# Reshaping a minibinder's interface with gluconokinase

One arginine stands out at this site on a gluconokinase from the FCB group of bacteria: in the starting model, it both hydrogen-bonds to the binder's backbone and lies against its hydrophobic side chains. All structures and binding effects described here are computed predictions, not measurements.

The target: MIIIVMGVSGCGKTTISSQLSQKTGIPYYDADDFHPKSNIDKMARGSALNDDDRLPWLKLLADTILEWSSKKGGVLACSALKEKYRAILSSKYKDIIWVYLSGSKDLIKQRIEARSGHYMNSDLLNSQFHDLEVPNYGIHIDISETPEKIINTIVSKLK

The starting 68-residue minibinder: QNFLSPRTRRRLKRAWQLLLRYGATRPQLQLAFSLVADASTERQVRRAIRYMRGSIRYLKRRARRARQ

Co-folded model of the target and the binder:
């Protein structure tokens, strides 16, 4: 069973993915841990990644998802904001269970500010919402619910 | 909730202020923001701070070269 937990930065992907893994016994993975060395080096120099940098990373994840599907499965935290990214991720293994963490910009902003304070530019969150192409498929979760309720909802929809 | 020690919160704020001071590009700021926003542990926030420090070192080197 392959589950991908997606959404904008700050929506709770890591928290929900790790708790879902603990509840189901399916291994947790973070998509950011799968960057090729060239991307890692580029980020270590303080440079950002573009879509040309993302393509080999997404292709590696697609191959790795296929491998996990034949072993213990995987719960993958990945923002996956655009349909073209999701299409690549599902290119080798088709039976992905998508979980979309849905929350208002204001709620997510409040959560980020409670953690780090008010000094980060709010327009950076706007860019995330601008990039987001909301899927018309998968399990849609309202992040205003508690983590425990969110996990129970997801598990109830896994057969 | 707020899982960050006061020291880590101060380091994070300082690193962000320095990124702005040294003219970090929007993609650099976007990546730093995403790393912080997605973190659920203090270790993950410290990783974000390391990225930001790498970016600051790079920007300082570029600034010195531009004055030569």
């Amino acid at each position: 069973m392959i589950i991908i937990v997606m959404g904008v930065s700050g929506c709770g992907k890591t928290t929900i993915s790790s708790q879902l893994s603990q509840k189901t016994g399916i291994p947790y993975y973070d998509a950011d841990d799968f960057h090729p060395k060239s991307n890692i080096d580029k980020m270590a120099r303080g440079s950002a990644l573009n879509d040309d940098d993302r393509l080999p990373w997404l292709k590696l994840l697609a191959d790795t998802i296929l491998e996990w599907s034949s072993k213990k499965g995987g719960v993958l935290a990945c923002s996956a904001l655009k349909e073209k990214y999701r299409a690549i991720l599902s290119s080798k293994y088709k039976d992905i269970i998508w979980v979309y963490l849905s929350g208002s910009k204001d709620l997510i902003k409040q959560r980020i500010e409670a953690r780090s304070g008010h000094y980060m530019n709010s327009d950076l969150l706007n860019s995330q919402f601008h990039d987001l192409e909301v899927p018309n498929y998968g399990i849609h979760i309202d992040i205003s619910e508690t983590p425990e309720k969110i996990i129970n909802t997801i598990v109830s929809k896994l057969k | 909730q707020n899982f960050l020690s006061p020291r880590t919160r101060r380091r994070l704020k300082r690193a962000w202020q320095l990124l702005l001071r040294y003219g970090a590009t929007r993609p650099q700021l976007q990546l730093a923001f995403s790393l912080v926003a997605d973190a659920s542990t203090e270790r993950q926030v410290r990783r974000a701070i390391r990225y930001m420090r790498g970016s600051i070192r790079y920007l300082k080197r570029r600034a010195r070269r531009a004055r030569q």

That arginine is target Arg115. The binder's second helix runs past it, reaching the target's Ser9 loop and a hydrophobic patch of Ile112, Met120, Leu124 and Leu125. The first helix meets target Tyr119, and the third lies beside target Met43 and Gly46. Each mutant is built on and compared with the reference, the best design so far.

## The central helix and its flanks

Gln30Met replaces a second-helix glutamine that rests on target Leu124 and hydrogen-bonds to its backbone. The predicted call is no difference, so the reference stays. Methionine contacts target Leu124 and Ser127, perhaps making up in packing for the lost bond.

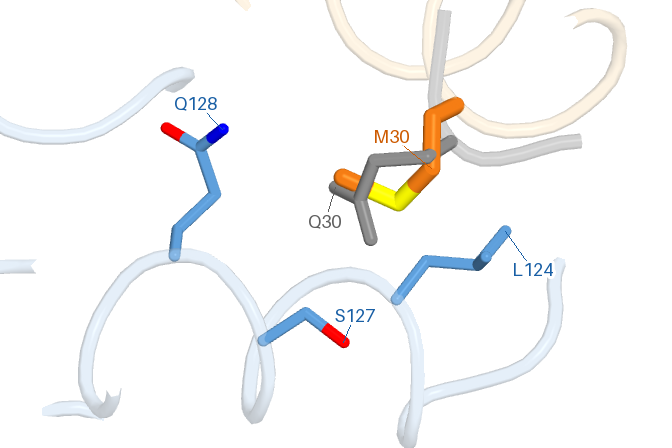
Gln30Met near target Leu124, Ser127 and Gln128, with the old side chain gray, the new one orange and target residues blue. Only one of the repeated predictions is pictured each time, with dashes for its possible hydrogen bonds; the text goes by what most predictions agree on, which may be fewer bonds.

Gln44Lys alters a third-helix residue that only grazes target Thr14 and Asp30. Predicted binding holds, and the swap is not kept. Lysine forms a salt bridge with target Asp30, but such a pair may barely repay the cost of shedding water.

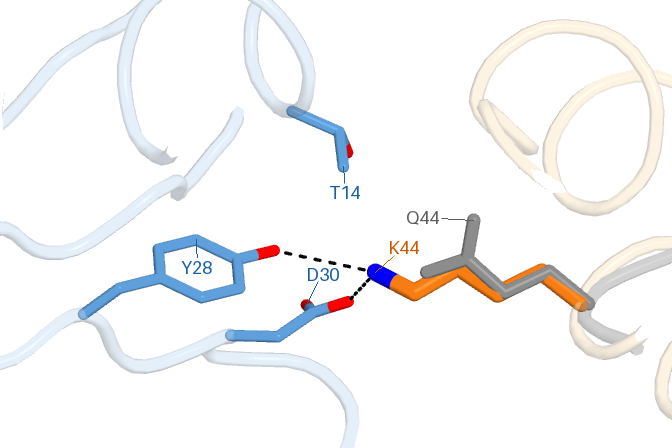
Gln44Lys beside target Thr14, Tyr28 and Asp30.

Lys13Asp/Leu31Ile/Tyr58Arg changes all three helices. Binder Lys13 contacts target Tyr119 through packing and a backbone hydrogen bond, Leu31 sits on target Met43, and Tyr58 brushes target Arg45. Versus the reference, the mutant is predicted to bind about equally well and is set aside. Asp13 meets target His118, Ile31 keeps Met43, and Arg58 bonds to the backbone of target Ala44. Gains and losses may cancel, but the swaps cannot be separated.

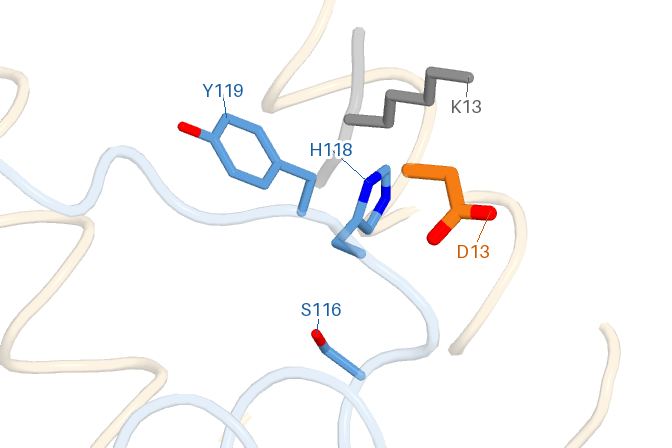
Lys13Asp with target Ser116, His118 and Tyr119.

Ser55Lys lengthens a third-helix residue that hydrogen-bonds to the backbone of target Gly46. With lysine introduced, computed affinity falls, so serine stays. Lysine bonds to the backbone of target Ala44 instead, while binder Arg26 loses its salt bridge to target Asp123 and binder Asp38 its bond to target Ser9. Accommodating the longer chain may disturb the fit elsewhere.

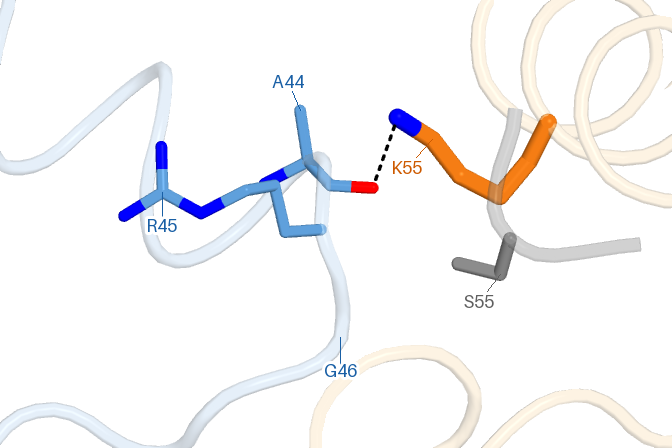
Ser55Lys alongside target Ala44, Arg45 and Gly46.

Ser34Thr adds a methyl group to a second-helix serine that hydrogen-bonds to target Ser9. The modelled grip is no tighter or looser, and the reference stands. Threonine only skims target Ser9 and Gln128, suggesting that the original bond contributes little on balance.

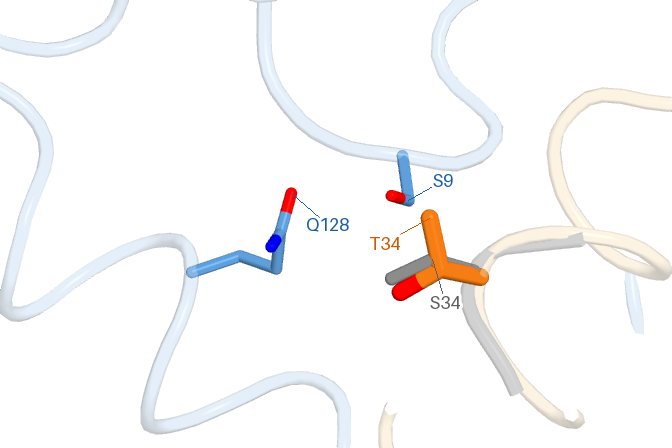
Ser34Thr near target Ser9 and Gln128.

Val36Leu enlarges a second-helix residue that touches target Met120 and bonds through its backbone to target Arg115. In this binder it is predicted to be a neutral change, and is dropped. Leucine keeps Met120 but loses the bond; new contacts from binder Thr25 and Pro27 to the target's Gly46 loop may compensate.

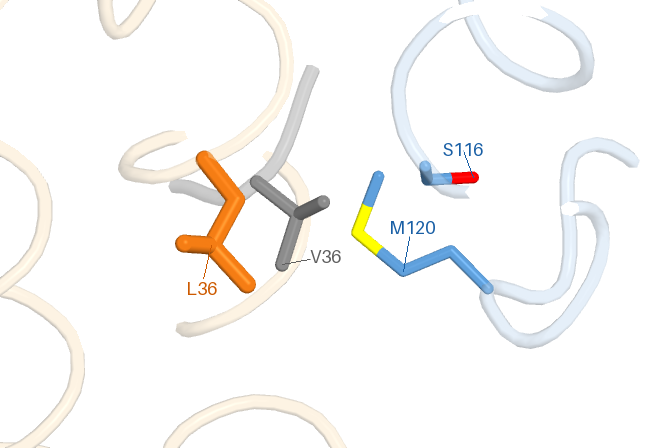
Val36Leu with target Ser116 and Met120.

In Arg9Phe/Leu20Phe/Ala37Glu, the first two swaps fall on the first helix, where Arg9 grazes target Arg115 and Tyr119 and Leu20 has no lasting partner. Binder Ala37 nestles against target Ser9 and Ile112, its backbone bonded to Arg115. The predicted call is worse, and none is kept. The binder shifts: Glu37 lies against target Arg115, Phe20 reaches target His118, and Phe9 finds no stable contact. Glutamate may be too large for alanine's niche, though it is not tested alone.

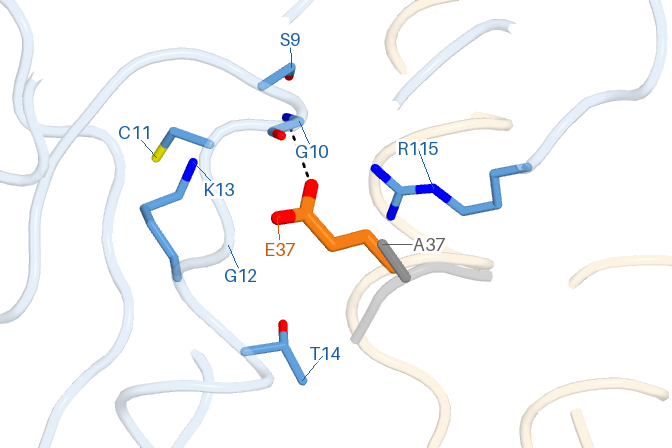
Ala37Glu near target Ser9 through Thr14 and Arg115, with the old binder laid onto the new pose.

Leu31Trp puts a large aromatic ring where the second helix touches target Met43. Predicted binding improves, and this mutant becomes the reference. Tryptophan keeps Met43, while binder Thr25 and Pro27 settle against the target's Gly46 loop, although binder Arg26 and Asp38 each lose a hydrogen bond. Those loop contacts also arise with the neutral Val36Leu, so the likelier explanation is that the indole covers more surface than leucine or isoleucine can.

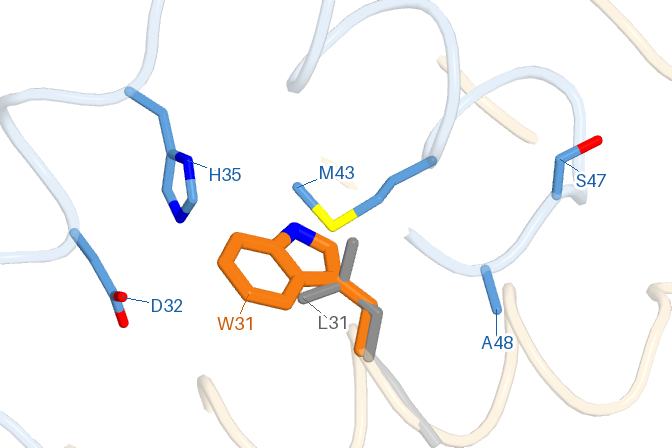
Leu31Trp among target Asp32, His35, Met43, Ser47 and Ala48.

## The rims near target Tyr119 and Arg45

Phe3Tyr adds a hydroxyl to a ring in the binder's opening loop that leans on target Arg115. The mutant is expected to bind as well as the reference, which stays. Tyrosine makes no persistent contact, so the original packing is probably dispensable.

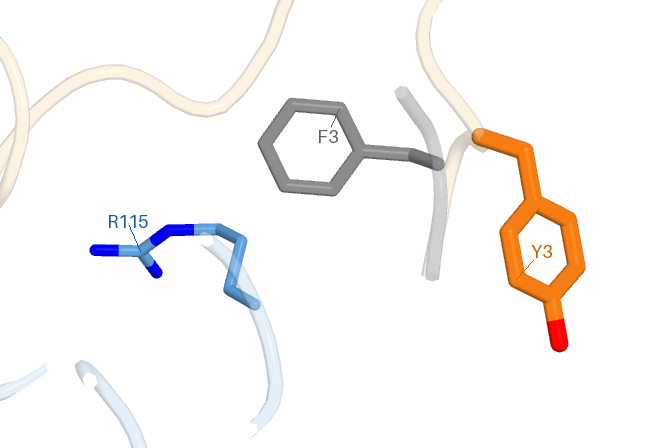
Phe3Tyr beside target Arg115.

Lys13Phe replaces the binder lysine that lies against target Tyr119 and bonds to it through the backbone. Computed affinity holds steady, and lysine is retained. Phenylalanine still touches Tyr119 without the bond, perhaps substituting ring surface for lysine's aliphatic stem.

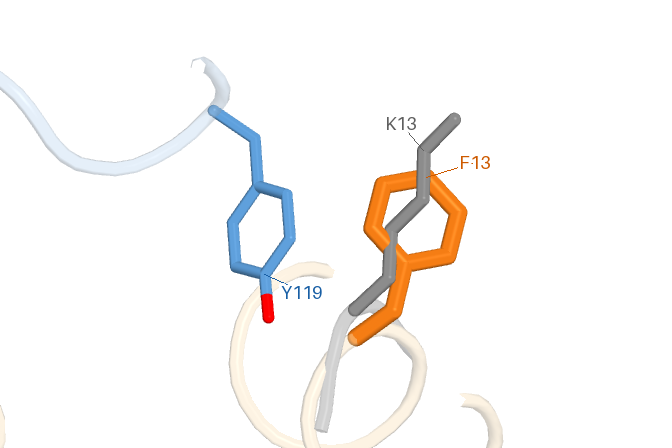
Lys13Phe next to target Tyr119.

Arg9Glu reverses a charge at the fringe of target Arg115 and Tyr119. The predicted grip is much as before, so the swap is left out. Glutamate only brushes Tyr119 and forms no salt bridge with Arg115, which may be why the reversal gains nothing.

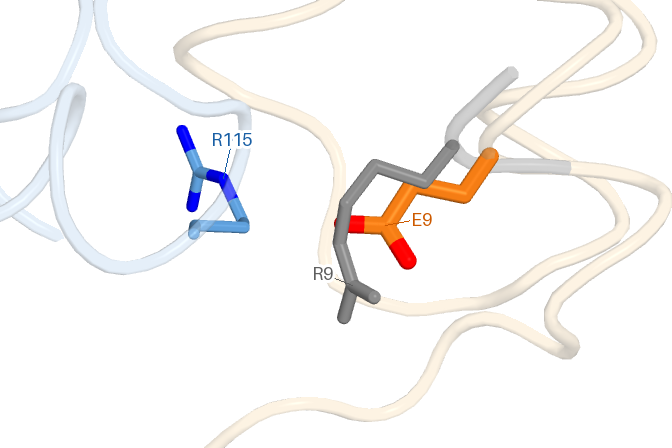
Arg9Glu with target Arg115.

Tyr58Leu removes a third-helix ring that now rests on target Arg45. It is computed to be neutral for binding and is not carried forward. Leucine contacts target Ala44 and Arg45, and binder Arg62 bonds to the latter's backbone. This edge apparently does not require an aromatic residue.

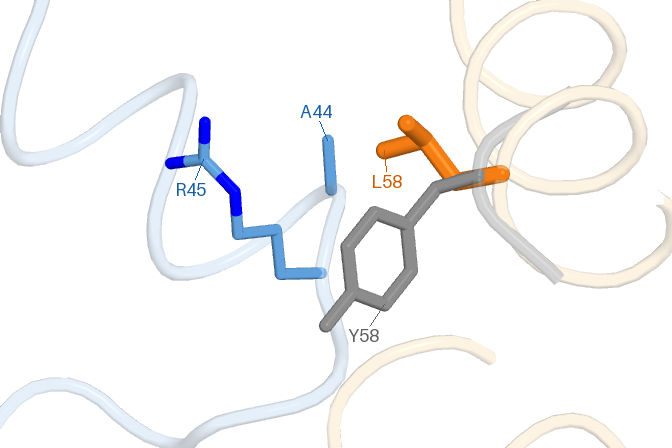
Tyr58Leu against target Ala44 and Arg45.

## The hydrophobic patch and its surroundings

Gln30Lys replaces a glutamine that now hydrogen-bonds to target Ser127 as well as holding Leu124 by packing and a bond to its backbone. The predicted call is no difference; glutamine stays. Lysine keeps all but the backbone bond, and a new bond from binder Ser34 to target Gln128 may offset that loss.

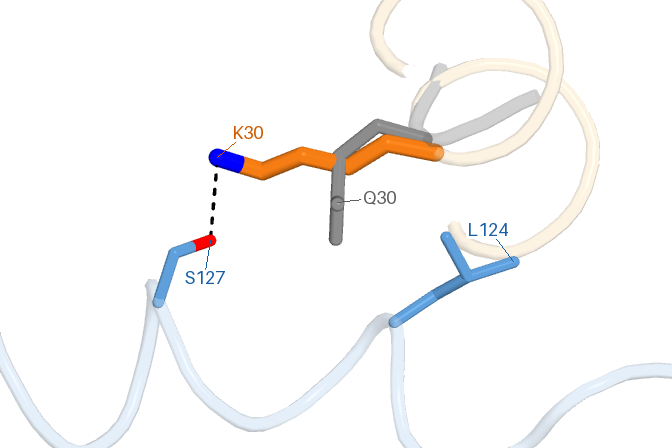
Gln30Lys near target Leu124 and Ser127.

Leu29Phe enlarges another second-helix neighbor of target Leu124. Modelled binding holds, leaving the reference unchanged. Phenylalanine touches the same leucine and gains no other partner, so its extra surface probably goes unused.

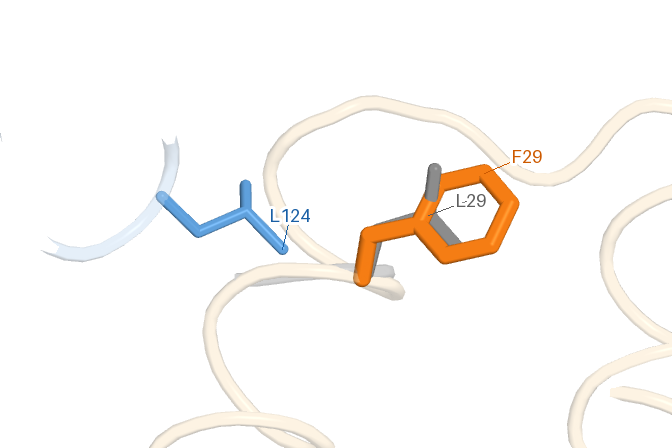
Leu29Phe beside target Leu124.

Phe33Val shrinks the second-helix residue that spans target Ile112, Met120, Leu124 and Leu125. Versus the reference, it is predicted to bind better, and it is carried forward with Trp31. Valine keeps only target Leu125, while binder Asp38 regains its bond to target Ser9. The reduced packing does not explain the gain; possibly the smaller side chain lets the helix seat more comfortably.

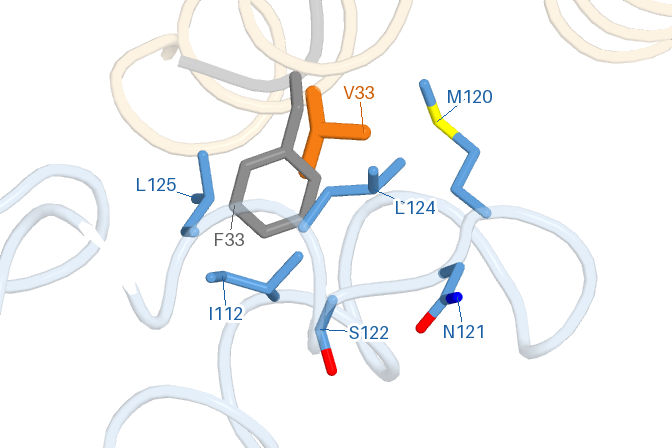
Phe33Val among target Ile112, Met120, Leu124 and Leu125.

Arg9Gln removes a first-helix charge that now just grazes target Tyr119. Predicted affinity holds steady, and the reference stands. Glutamine is equally peripheral, and a restored contact between binder Leu12 and target Met120 seems to add little.

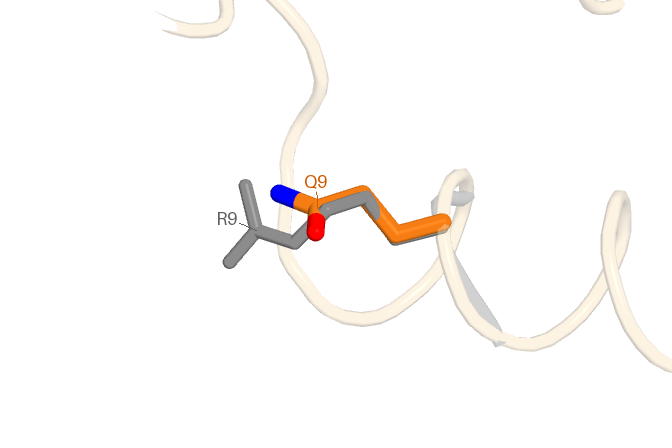
Arg9Gln, with no target residue close enough to be drawn.

Leu29Asp/Val33Ala/Tyr58Phe changes residues that, respectively, skim target Leu124, sit on target Leu125, and cover target Ala44 and Arg45. The predicted grip is far looser, and the mutant is discarded. Asp29 has no stable partner, Ala33 scarcely reaches target Met120, and Phe58 only brushes Arg45. The binder shifts, and its Lys13 and Trp16 lose their packing against target Tyr119. A charge beside the hydrophobic patch, combined with too little bulk at position 33, is a plausible cause, though no swap is isolated.

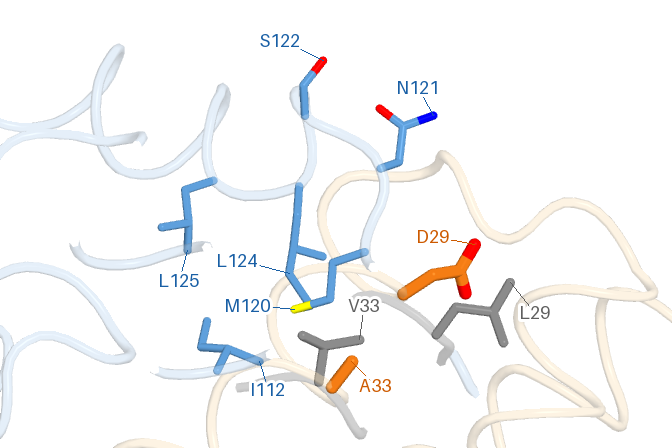
Val33Ala and Leu29Asp near target Ile112, Met120, Leu124 and Leu125.

Arg9Gln/Leu12Ile/Gln44Leu alters glancing contacts: binder Arg9 with target Tyr119, Leu12 with target Tyr119 and Met120, and Gln44 with target Thr14 and Tyr28. Together the swaps are a predicted improvement for binding, and all enter the reference. Gln9 bonds to the backbone of target Arg115 and lies along Ser116 and Gly117, Ile12 meets target His118, and Leu44 rests on target Thr14. Binder Lys13 also moves from target Tyr119 to His118. Since Arg9Gln alone is neutral, the gain probably needs at least one other swap, perhaps to reseat the first helix.

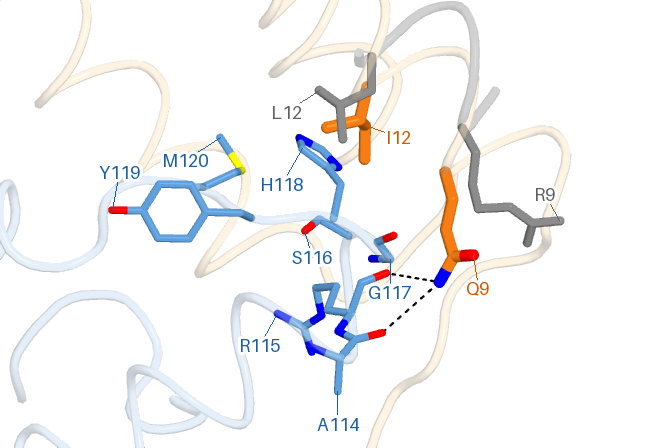
Arg9Gln and Leu12Ile along target Ala114 through Met120.

Tyr58Ile puts a branched aliphatic chain where the binder's ring covers target Ala44 and Arg45. The predicted call is no difference, so tyrosine stays. Isoleucine keeps both partners, and binder Ser55 and Arg62 gain bonds to their backbones, while binder Ile12 loses target His118. As with leucine, modest packing seems sufficient here.

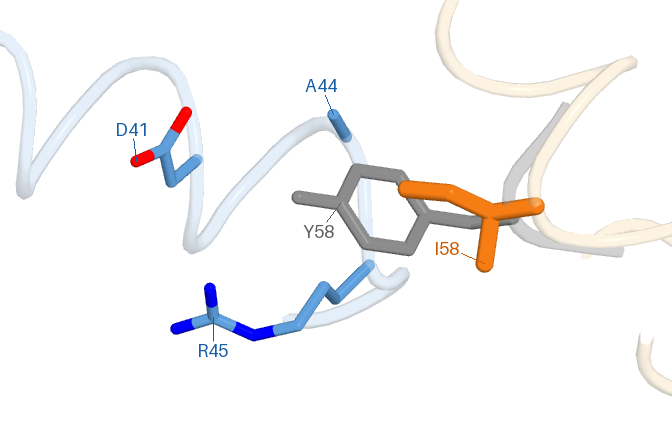
Tyr58Ile beside target Asp41, Ala44 and Arg45.

## The whole interface

The best design carries Arg9Gln/Leu12Ile/Leu31Trp/Phe33Val/Gln44Leu. It is predicted to bind far better than the start, with a confidently modelled interface.

Its sequence: QNFLSPRTQRRIKRAWQLLLRYGATRPQLQWAVSLVADASTERLVRRAIRYMRGSIRYLKRRARRARQ

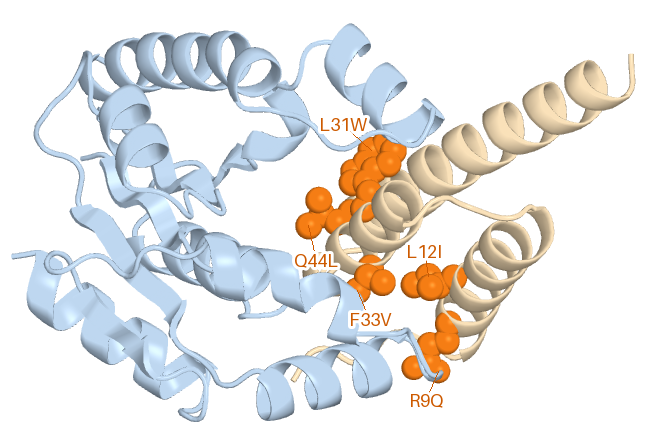
The final complex, with the target pale blue, the binder pale orange and side chains that differ from the start as orange spheres.

The predictions favor a second helix with bulk carefully placed: a broad aromatic at binder position 31, over target Ile40, Met43 and Ala44, and a compact hydrophobe at 33, which in the final model meets target Met120, Leu124 and Leu125. Small Ala37 fits beside target Ser9 and Arg115. Binder Asp38 pairs with target Lys13, and binder Arg43 and Arg47 with target Asp33, though no swap tests these salt bridges.

On the flanks, the models favor binder Gln9, Ile12 and Leu44 as a set, engaging the target's His118 loop and Thr14, while binder positions 13, 30 and 58 tolerate varied chemistry. They argue against lysine in place of the small Ser55 and, less certainly because the swaps come in groups, against acidic residues at binder positions 29 and 37 or trimming position 33 down to alanine.